# A three-helix minibinder against sigma-70

A tyrosine stands out from a helix of the target, RNA polymerase factor sigma-70 from Peptoniphilus, with acidic and aliphatic side chains around it. Structures and outcomes here were computed rather than measured, so every verdict on binding is a prediction drawn from a modeled interface.

Target sequence: MDNQDLIERLKNKDEDALYIFIEDYGKILKGVISKTLWKYPNLWDEAMNDALLSIWQNIQYFDPSRSTFKNWCALVAKYRAIDILRKEIKFESLRLDEDSKNHRFRFIFKFRNRRSPFAFK

Starting binder, 69 residues: MKEEVKKELRKQFKEAREIAKDYGDEVLVKMLGLYDKMISLIDKESPSTVLSKAKNELNKLIEKVKEEQ

This is the structural model for those sequences.
């Protein structure tokens, strides 16, 4: 069940809400991450941190008309874990890359990339 | 008992965040990842062990972040 108060606090950048978020959603995120990265348990922490950062930075783009908050968080975690998996399996990703078929989720992550500073030189 | 440990963990993490608040979202997320690990230990370790481990790991994180600046 979505917690509308929690979502609003996260959108307002209330850092205290993040601890409640982890208590309520952490197991869901870890379940998605471990399922995606089952061969690489040493990468689960990185994926969790990346998912948390992605959720924190992109909560403004969450649209309740498109999905529940739970499903949106799970999808963000899944795509962060897939990105990490692809980087780990670079030989096979060079031929036929599945990320080109997920334009809907690439759209979400492209908005985040526009906000990131770019490395010069 | 479990909720009391969670409340004390949140207090420790908020205090550490205040010390490191100038370091941005990446540090915040690393602290939150650590918080998730400590929450996972509540059912496996005594309250004093969980709280002591959290304090040690938070101090290490803050020291590492200061050195990277």
């Amino acid at each position: 069940m979505d917690n509308q108060d929690l979502i609003e606090r996260l959108k307002n950048k209330d850092e205290d809400a993040l601890y409640i978020f982890i208590e309520d959603y952490g197991k869901i995120l870890k379940g998605v991450i471990s399922k995606t990265l089952w061969k690489y348990p040493n990468l689960w922490d990185e994926a969790m941190n990346d998912a948390l950062l992605s959720i924190w930075q992109n909560i403004q783009y969450f649209d309740p008309s498109r999905s529940t908050f739970k499903n949106w968080c799970a999808l963000v975690a899944k795509y962060r874990a897939i990105d990490i998996l692809r980087k780990e399996i670079k030989f096979e990703s060079l031929r036929l890359d599945e990320d080109s078929k997920n334009h809907r989720f690439r759209f979400i992550f492209k908005f985040r990339n526009r906000r990131s500073p770019f490395a010069f030189k | 008992m479990k909720e009391e440990v969670k409340k004390e963990l949140r207090k420790q993490f908020k205090e550490a965040r205040e010390i490191a608040k100038d370091y941005g979202d990446e540090v915040l997320v690393k602290m939150l990842g650590l918080y998730d690990k400590m929450i996972s230990l509540i059912d496996k370790e005594s309250p004093s062990t969980v709280l002591s481990k959290a304090k040690n790991e938070l101090n290490k994180l803050i020291e590492k972040v200061k050195e990277e600046q």

That tyrosine, target Tyr19, lay against Arg10, Phe13 and Lys14 of the binder's first helix and Leu32 and Tyr35 of its second. Each design was compared with the template, the best design up to that point. All changes were in the binder.

## The second helix and its flanks

Glu26Gln/Leu28Phe/Gly33Ile gave a predicted loss. Gln26 hydrogen-bonded to target Asn49, and Ile33 reached Met48 and Asn49. However, Phe28 met target Tyr19 instead of Trp56, and binder Asp25 lost its hydrogen bond to Trp56. The larger ring may have unsettled this end of the helix.

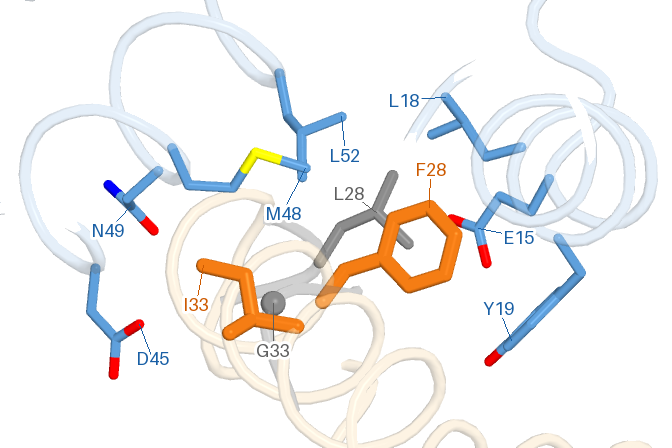
Leu28Phe and Gly33Ile near target Leu18, Tyr19, Met48 and Asn49, with old side chains in gray, new ones in orange and target residues in blue. The close-ups each come from a single predicted structure, whose polar contacts are dashed; the text follows the consensus of the predictions, so the two can differ.

Val29Phe/Tyr35Lys was computed to be strongly unfavorable, and no reliable pose emerged. Val29 had nestled against target Asn49, Leu52 and Leu53, while Tyr35 had covered Tyr19 and Ile22 and hydrogen-bonded to Glu23. Crowding at the first position or losing the ring at the second could have been responsible.

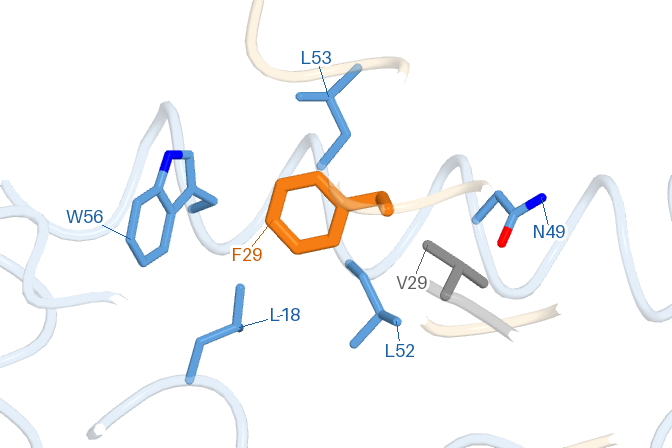
Val29Phe beside target Asn49, Leu52 and Leu53.

Lys30Leu/Met38Ala brought a predicted gain and became the template. Binder Lys30 had only grazed target Asn49, whereas leucine rested against Phe118 in the target's C-terminal loop, a plausible hydrophobic match. Neither residue at position 38 made steady contact, and binder Asp25 gained a hydrogen bond to Gln57. The two changes could not be credited separately.

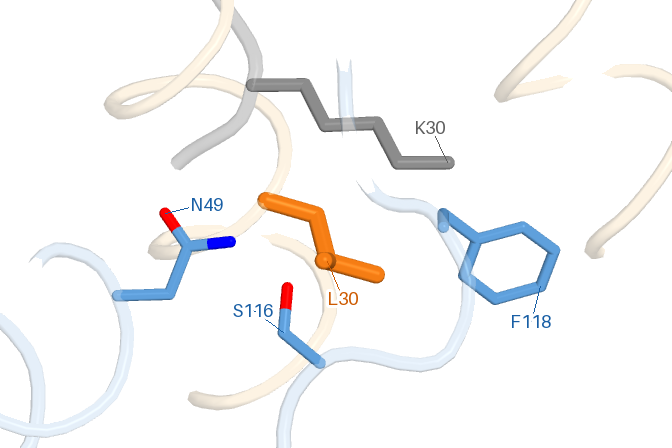
Lys30Leu with target Asn49, Ser116 and Phe118.

For Glu26Ser/Leu34Phe/Asp36Tyr, the result was a predicted loss. Tyr36 touched more of the target, adding Gly26 and Met48, but gave up the salt bridge to target Lys30. Phe34 lost leucine's contact with target Phe120, and Ser26 had no steady partner. Hydrogen bonds from binder Asp25 and Ser40 also disappeared, and the added packing apparently did not compensate.

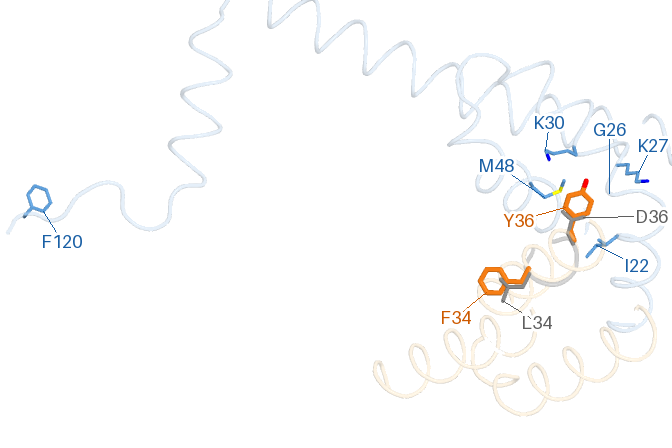
Asp36Tyr and Leu34Phe with target Ile22, Lys30, Met48 and Phe120.

## Around target Tyr19 and the C-terminal loop

A large predicted loss followed Lys6Leu/Arg10Gln/Phe13Tyr. Leu6 still touched target Glu23, and Gln10 and Tyr13 still met Tyr19. The clearest difference was that Arg10's salt bridge to Glu23 became a neutral hydrogen bond. This suggested that the charge mattered, although the new hydroxyl at position 13 might also have carried a cost.

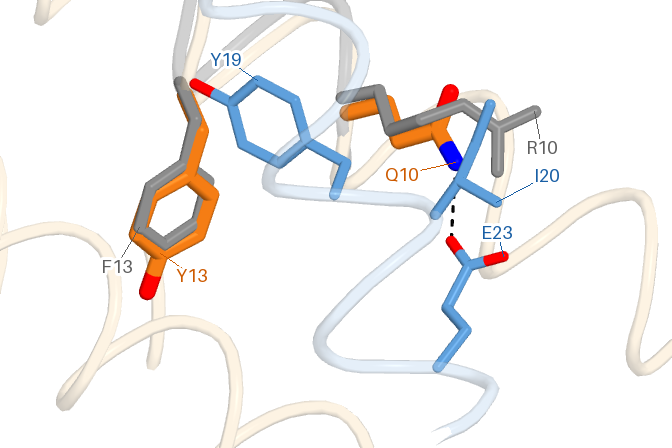
Arg10Gln and Phe13Tyr beside target Tyr19 and Glu23.

Arg17Asp/Tyr35Arg/Leu61Ala was computed to be highly unfavorable and could not be placed on the target with confidence. Aspartate put a negative charge where Arg17 had paired with target Glu15. The Tyr35 ring was gone too, and the third helix lost the leucine that had touched target Phe118. Any of these could have contributed.

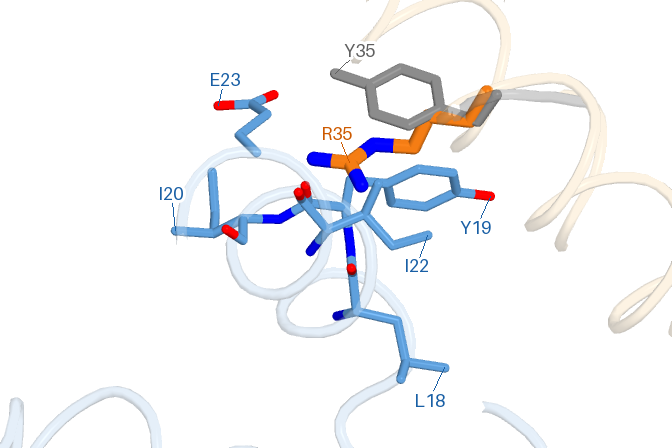
Tyr35Arg laid onto the template's pose, near target Tyr19, Ile22 and Glu23.

Leu30Tyr/Ile39Val/Glu68Arg produced a predicted loss. Tyr30 kept the contact with target Phe118, which Arg68 only brushed. The shorter Val39 lost a faint contact with Glu23, and binder Asp25 no longer bonded to Gln57. The aromatic ring found no partner that leucine had lacked.

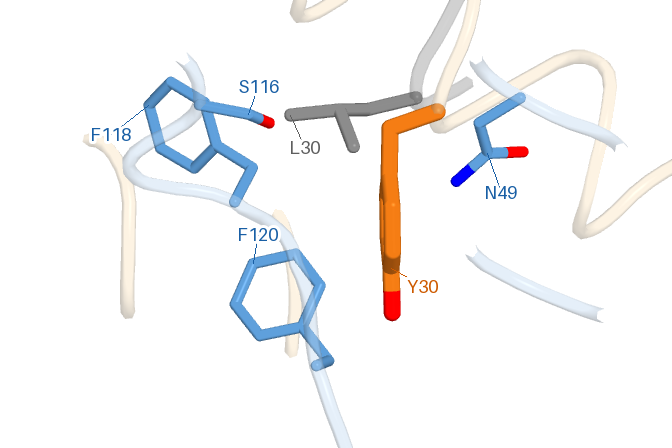
Leu30Tyr with target Asn49, Phe118 and Phe120.

With Leu34Thr/Tyr35Phe, the predicted loss was large. Phe35 still lay against target Tyr19, Ile22 and Glu23 but had no hydroxyl to donate to the glutamate. Thr34 lost touch with target Phe120, and binder Lys14 with Tyr19. The missing hydrogen bond was a reasonable suspect, though it was not isolated.

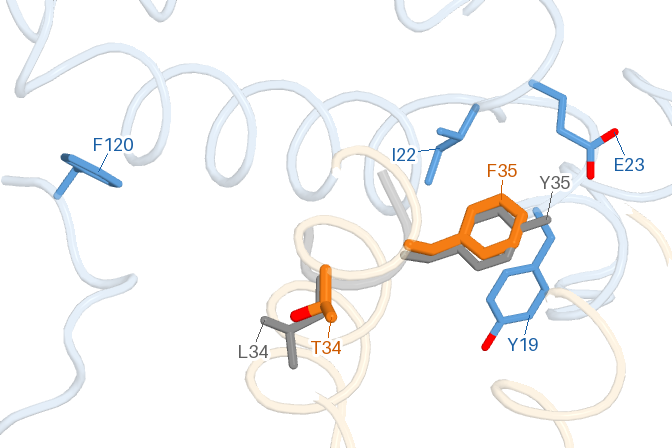
Tyr35Phe and Leu34Thr with target Tyr19, Ile22, Glu23 and Phe120.

Lys6Tyr/Arg17Lys also came out as a large predicted loss. Tyr6 stayed against target Glu23, and Lys17 formed salt bridges to both Glu15 and Asp16, where arginine had reached only Glu15. Binder Lys14 lost its contact with Tyr19, but the contacts did not explain so great a drop.

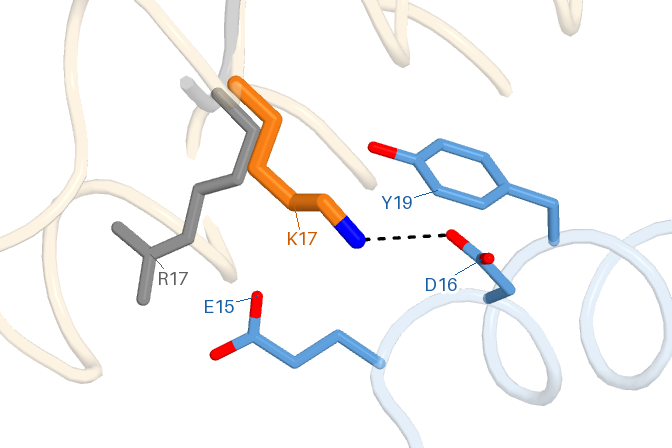
Arg17Lys beside target Glu15, Asp16 and Tyr19.

## Facing target Asp45, Met48 and Asn49

Val29Leu/Gly33Tyr/Tyr35Met was computed to be strongly unfavorable, leaving no dependable pose. It added bulk at two positions facing target Asn49 and Leu52, where valine had fitted and glycine had made only slight contact. It also removed the ring and hydroxyl of Tyr35, so crowding could not be separated from that loss.

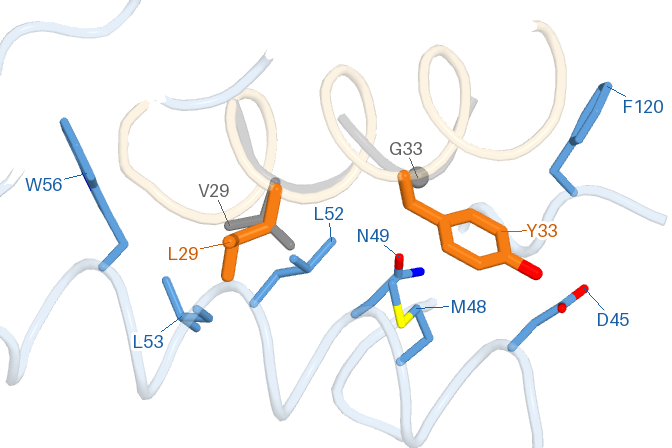
Val29Leu and Gly33Tyr laid onto the template's pose, near target Met48, Asn49, Leu52 and Leu53.

Leu34Met/Lys37Met led to a large predicted loss. Lys37 had formed a salt bridge with target Asp45 and a hydrogen bond to the Phe120 backbone, and methionine could supply neither. The pose shifted, with Met34 moving from Phe120 to Phe118 and Met37 touching both rings. Binder Asp36 and Ser40 also lost contacts with target Lys30, suggesting that Lys37 had helped hold the helix in register.

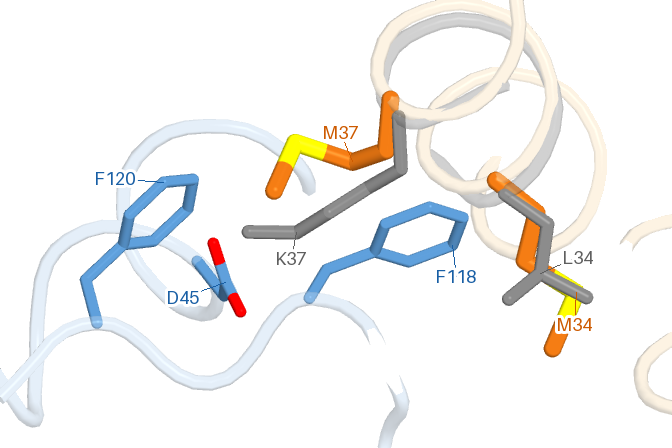
Lys37Met and Leu34Met near target Asp45, Phe118 and Phe120, with the old binder laid onto the new pose.

## Between target Ile22, Lys30 and Met48

Gly33Asn/Asp36Phe was computed to be favorable and was carried forward as the template. Asn33 filled space that glycine had left open, lying against target Met48 and hydrogen-bonding to Asn49. Phe36 gave up the salt bridge to target Lys30 but spread across Ile22, Gly26, Lys27, Lys30 and Met48. Binder Leu32 gained contact with Leu52, while Lys14, Val29 and Ser40 each lost an interaction. Either change could have driven the gain.

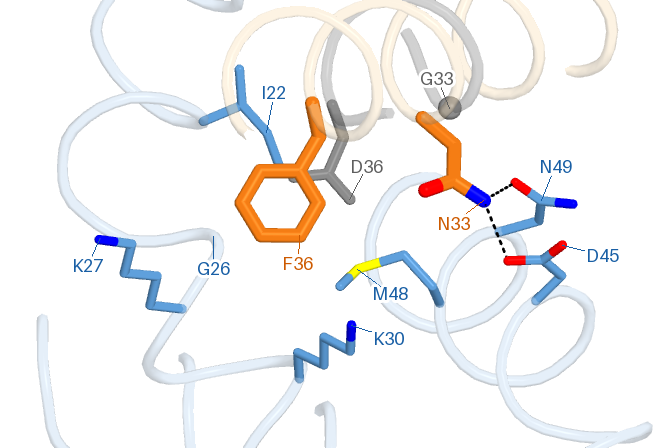
Asp36Phe and Gly33Asn with target Ile22, Lys27, Lys30, Met48 and Asn49.

Leu30Tyr/Phe36Leu gave a large predicted loss, with no credible pose. Leucine at position 36 offered neither the ring's broad surface nor a charge for target Lys30. Binder Leu30 had only skimmed Asn49 in this template, but tyrosine there had already appeared in one losing design and may have shared the blame.

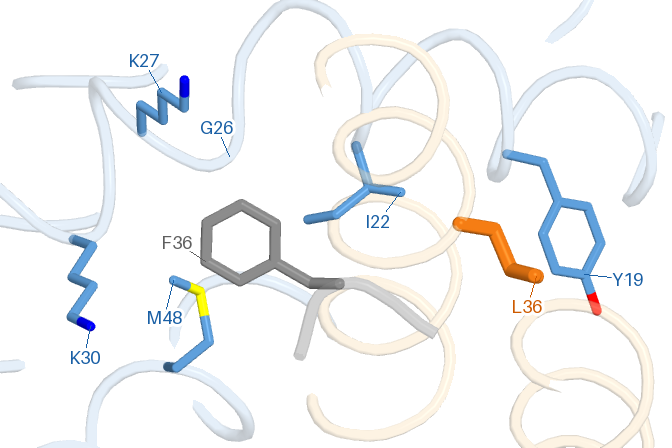
Phe36Leu laid onto the template's pose, near target Ile22, Gly26, Lys30 and Met48.

Arg17Pro/Phe36Tyr was computed to be unfavorable. Pro17 gave up the salt bridge to target Glu15 and may have distorted the first helix, whose Arg10 lost contact with Tyr19. Tyr36 retained target Ile22, Gly26 and Met48 and hydrogen-bonded to the Lys27 backbone, but no longer lay against the Lys27 and Lys30 side chains.

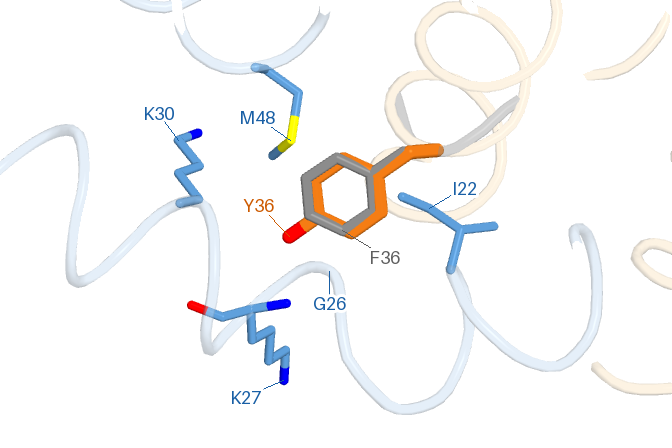
Phe36Tyr near target Ile22, Lys27, Lys30 and Met48, with the old binder laid onto the new pose.

Met1Asn/Lys6Leu/Phe36Asp yielded a predicted gain and became the template. The restored Asp36 paired again with target Lys30 while touching Ile22 and Met48. Leu6 settled against Glu23, which lysine had only grazed in the previous template, and Asn1 made no steady contact. Binder Lys14 and Val29 recovered their contacts and Ile39 reached Ile22, although Leu32 left Leu52. Phe36 was therefore dispensable in this combination, and the earlier loss involving Lys6Leu more likely came from its companion changes.

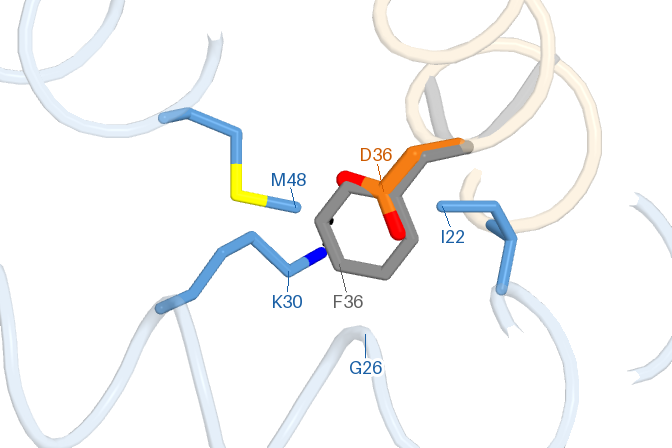
Phe36Asp near target Ile22, Lys30 and Met48, with the old binder laid onto the new pose.

## Beside target Leu52, Leu53 and the loop

Val29Ala/Leu30Ile/Leu34Arg left predicted binding about unchanged, and the template was kept. Ala29 retained target Leu52 and Leu53 but lost Asn49. Ile30 only brushed Asn49 and Ala119, and Arg34 gave up leucine's faint contacts with Phe118 and Phe120. In this background, position 34 evidently did not need to be hydrophobic.

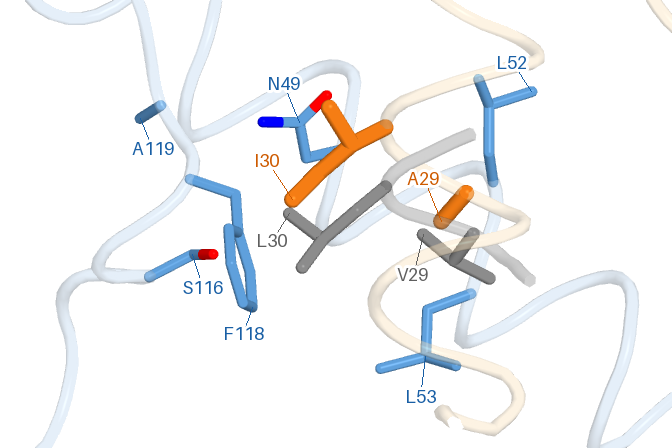
Val29Ala and Leu30Ile with target Asn49, Leu52, Leu53 and Ala119.

## The assembled interface

The best design overall carried Met1Asn/Lys6Leu/Lys30Leu/Gly33Asn/Met38Ala. It showed a large predicted gain over the start, with a confidently modeled interface.

Final binder: NKEEVLKELRKQFKEAREIAKDYGDEVLVLMLNLYDKAISLIDKESPSTVLSKAKNELNKLIEKVKEEQ

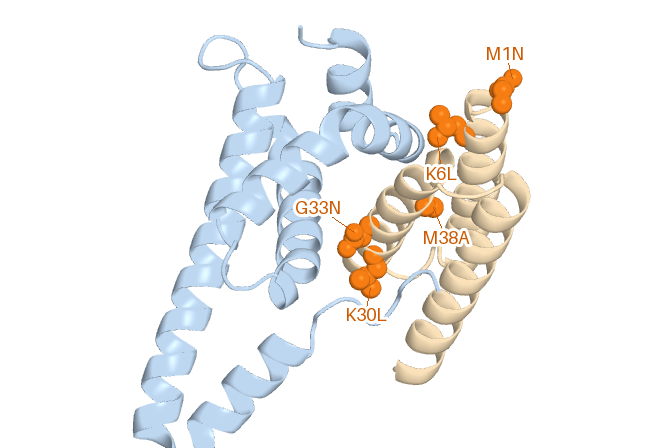
The final complex, with the target in pale blue, the binder in pale orange and side chains that differed from the start as orange spheres.

The predictions favored a hydrophobic center, with binder Phe13, Leu28, Val29, Leu32 and Tyr35 covering target Leu18, Tyr19, Ile22, Leu52, Leu53 and Trp56. Tyr35 appeared to need both ring and hydroxyl, since every design replacing it showed a large predicted loss, though always alongside other changes. Position 29 suited valine or alanine, and position 33 suited an asparagine bonding to target Asn49.

Around that center, the models favored complementary charges: binder Arg10, Lys14, Arg17 and Lys37 opposite target Glu23, Asp16, Glu15 and Asp45, respectively. Binder Asp36 paired with target Lys30, with phenylalanine a workable alternative, and Asp25 hydrogen-bonded to Trp56 and Gln57. At the rim, leucines at positions 6 and 30 accompanied gains, and the target's loop rings, Phe118 and Phe120, rested against Lys37, Ala38, Leu41 and the third helix.

The predictions argued against replacing Tyr35 or Arg17, neutralizing Arg10 or Lys37, enlarging positions 28 and 29, and placing bulky residues at 33 or tyrosine at 30 or 36. Because every design combined changes, these preferences remained inferences.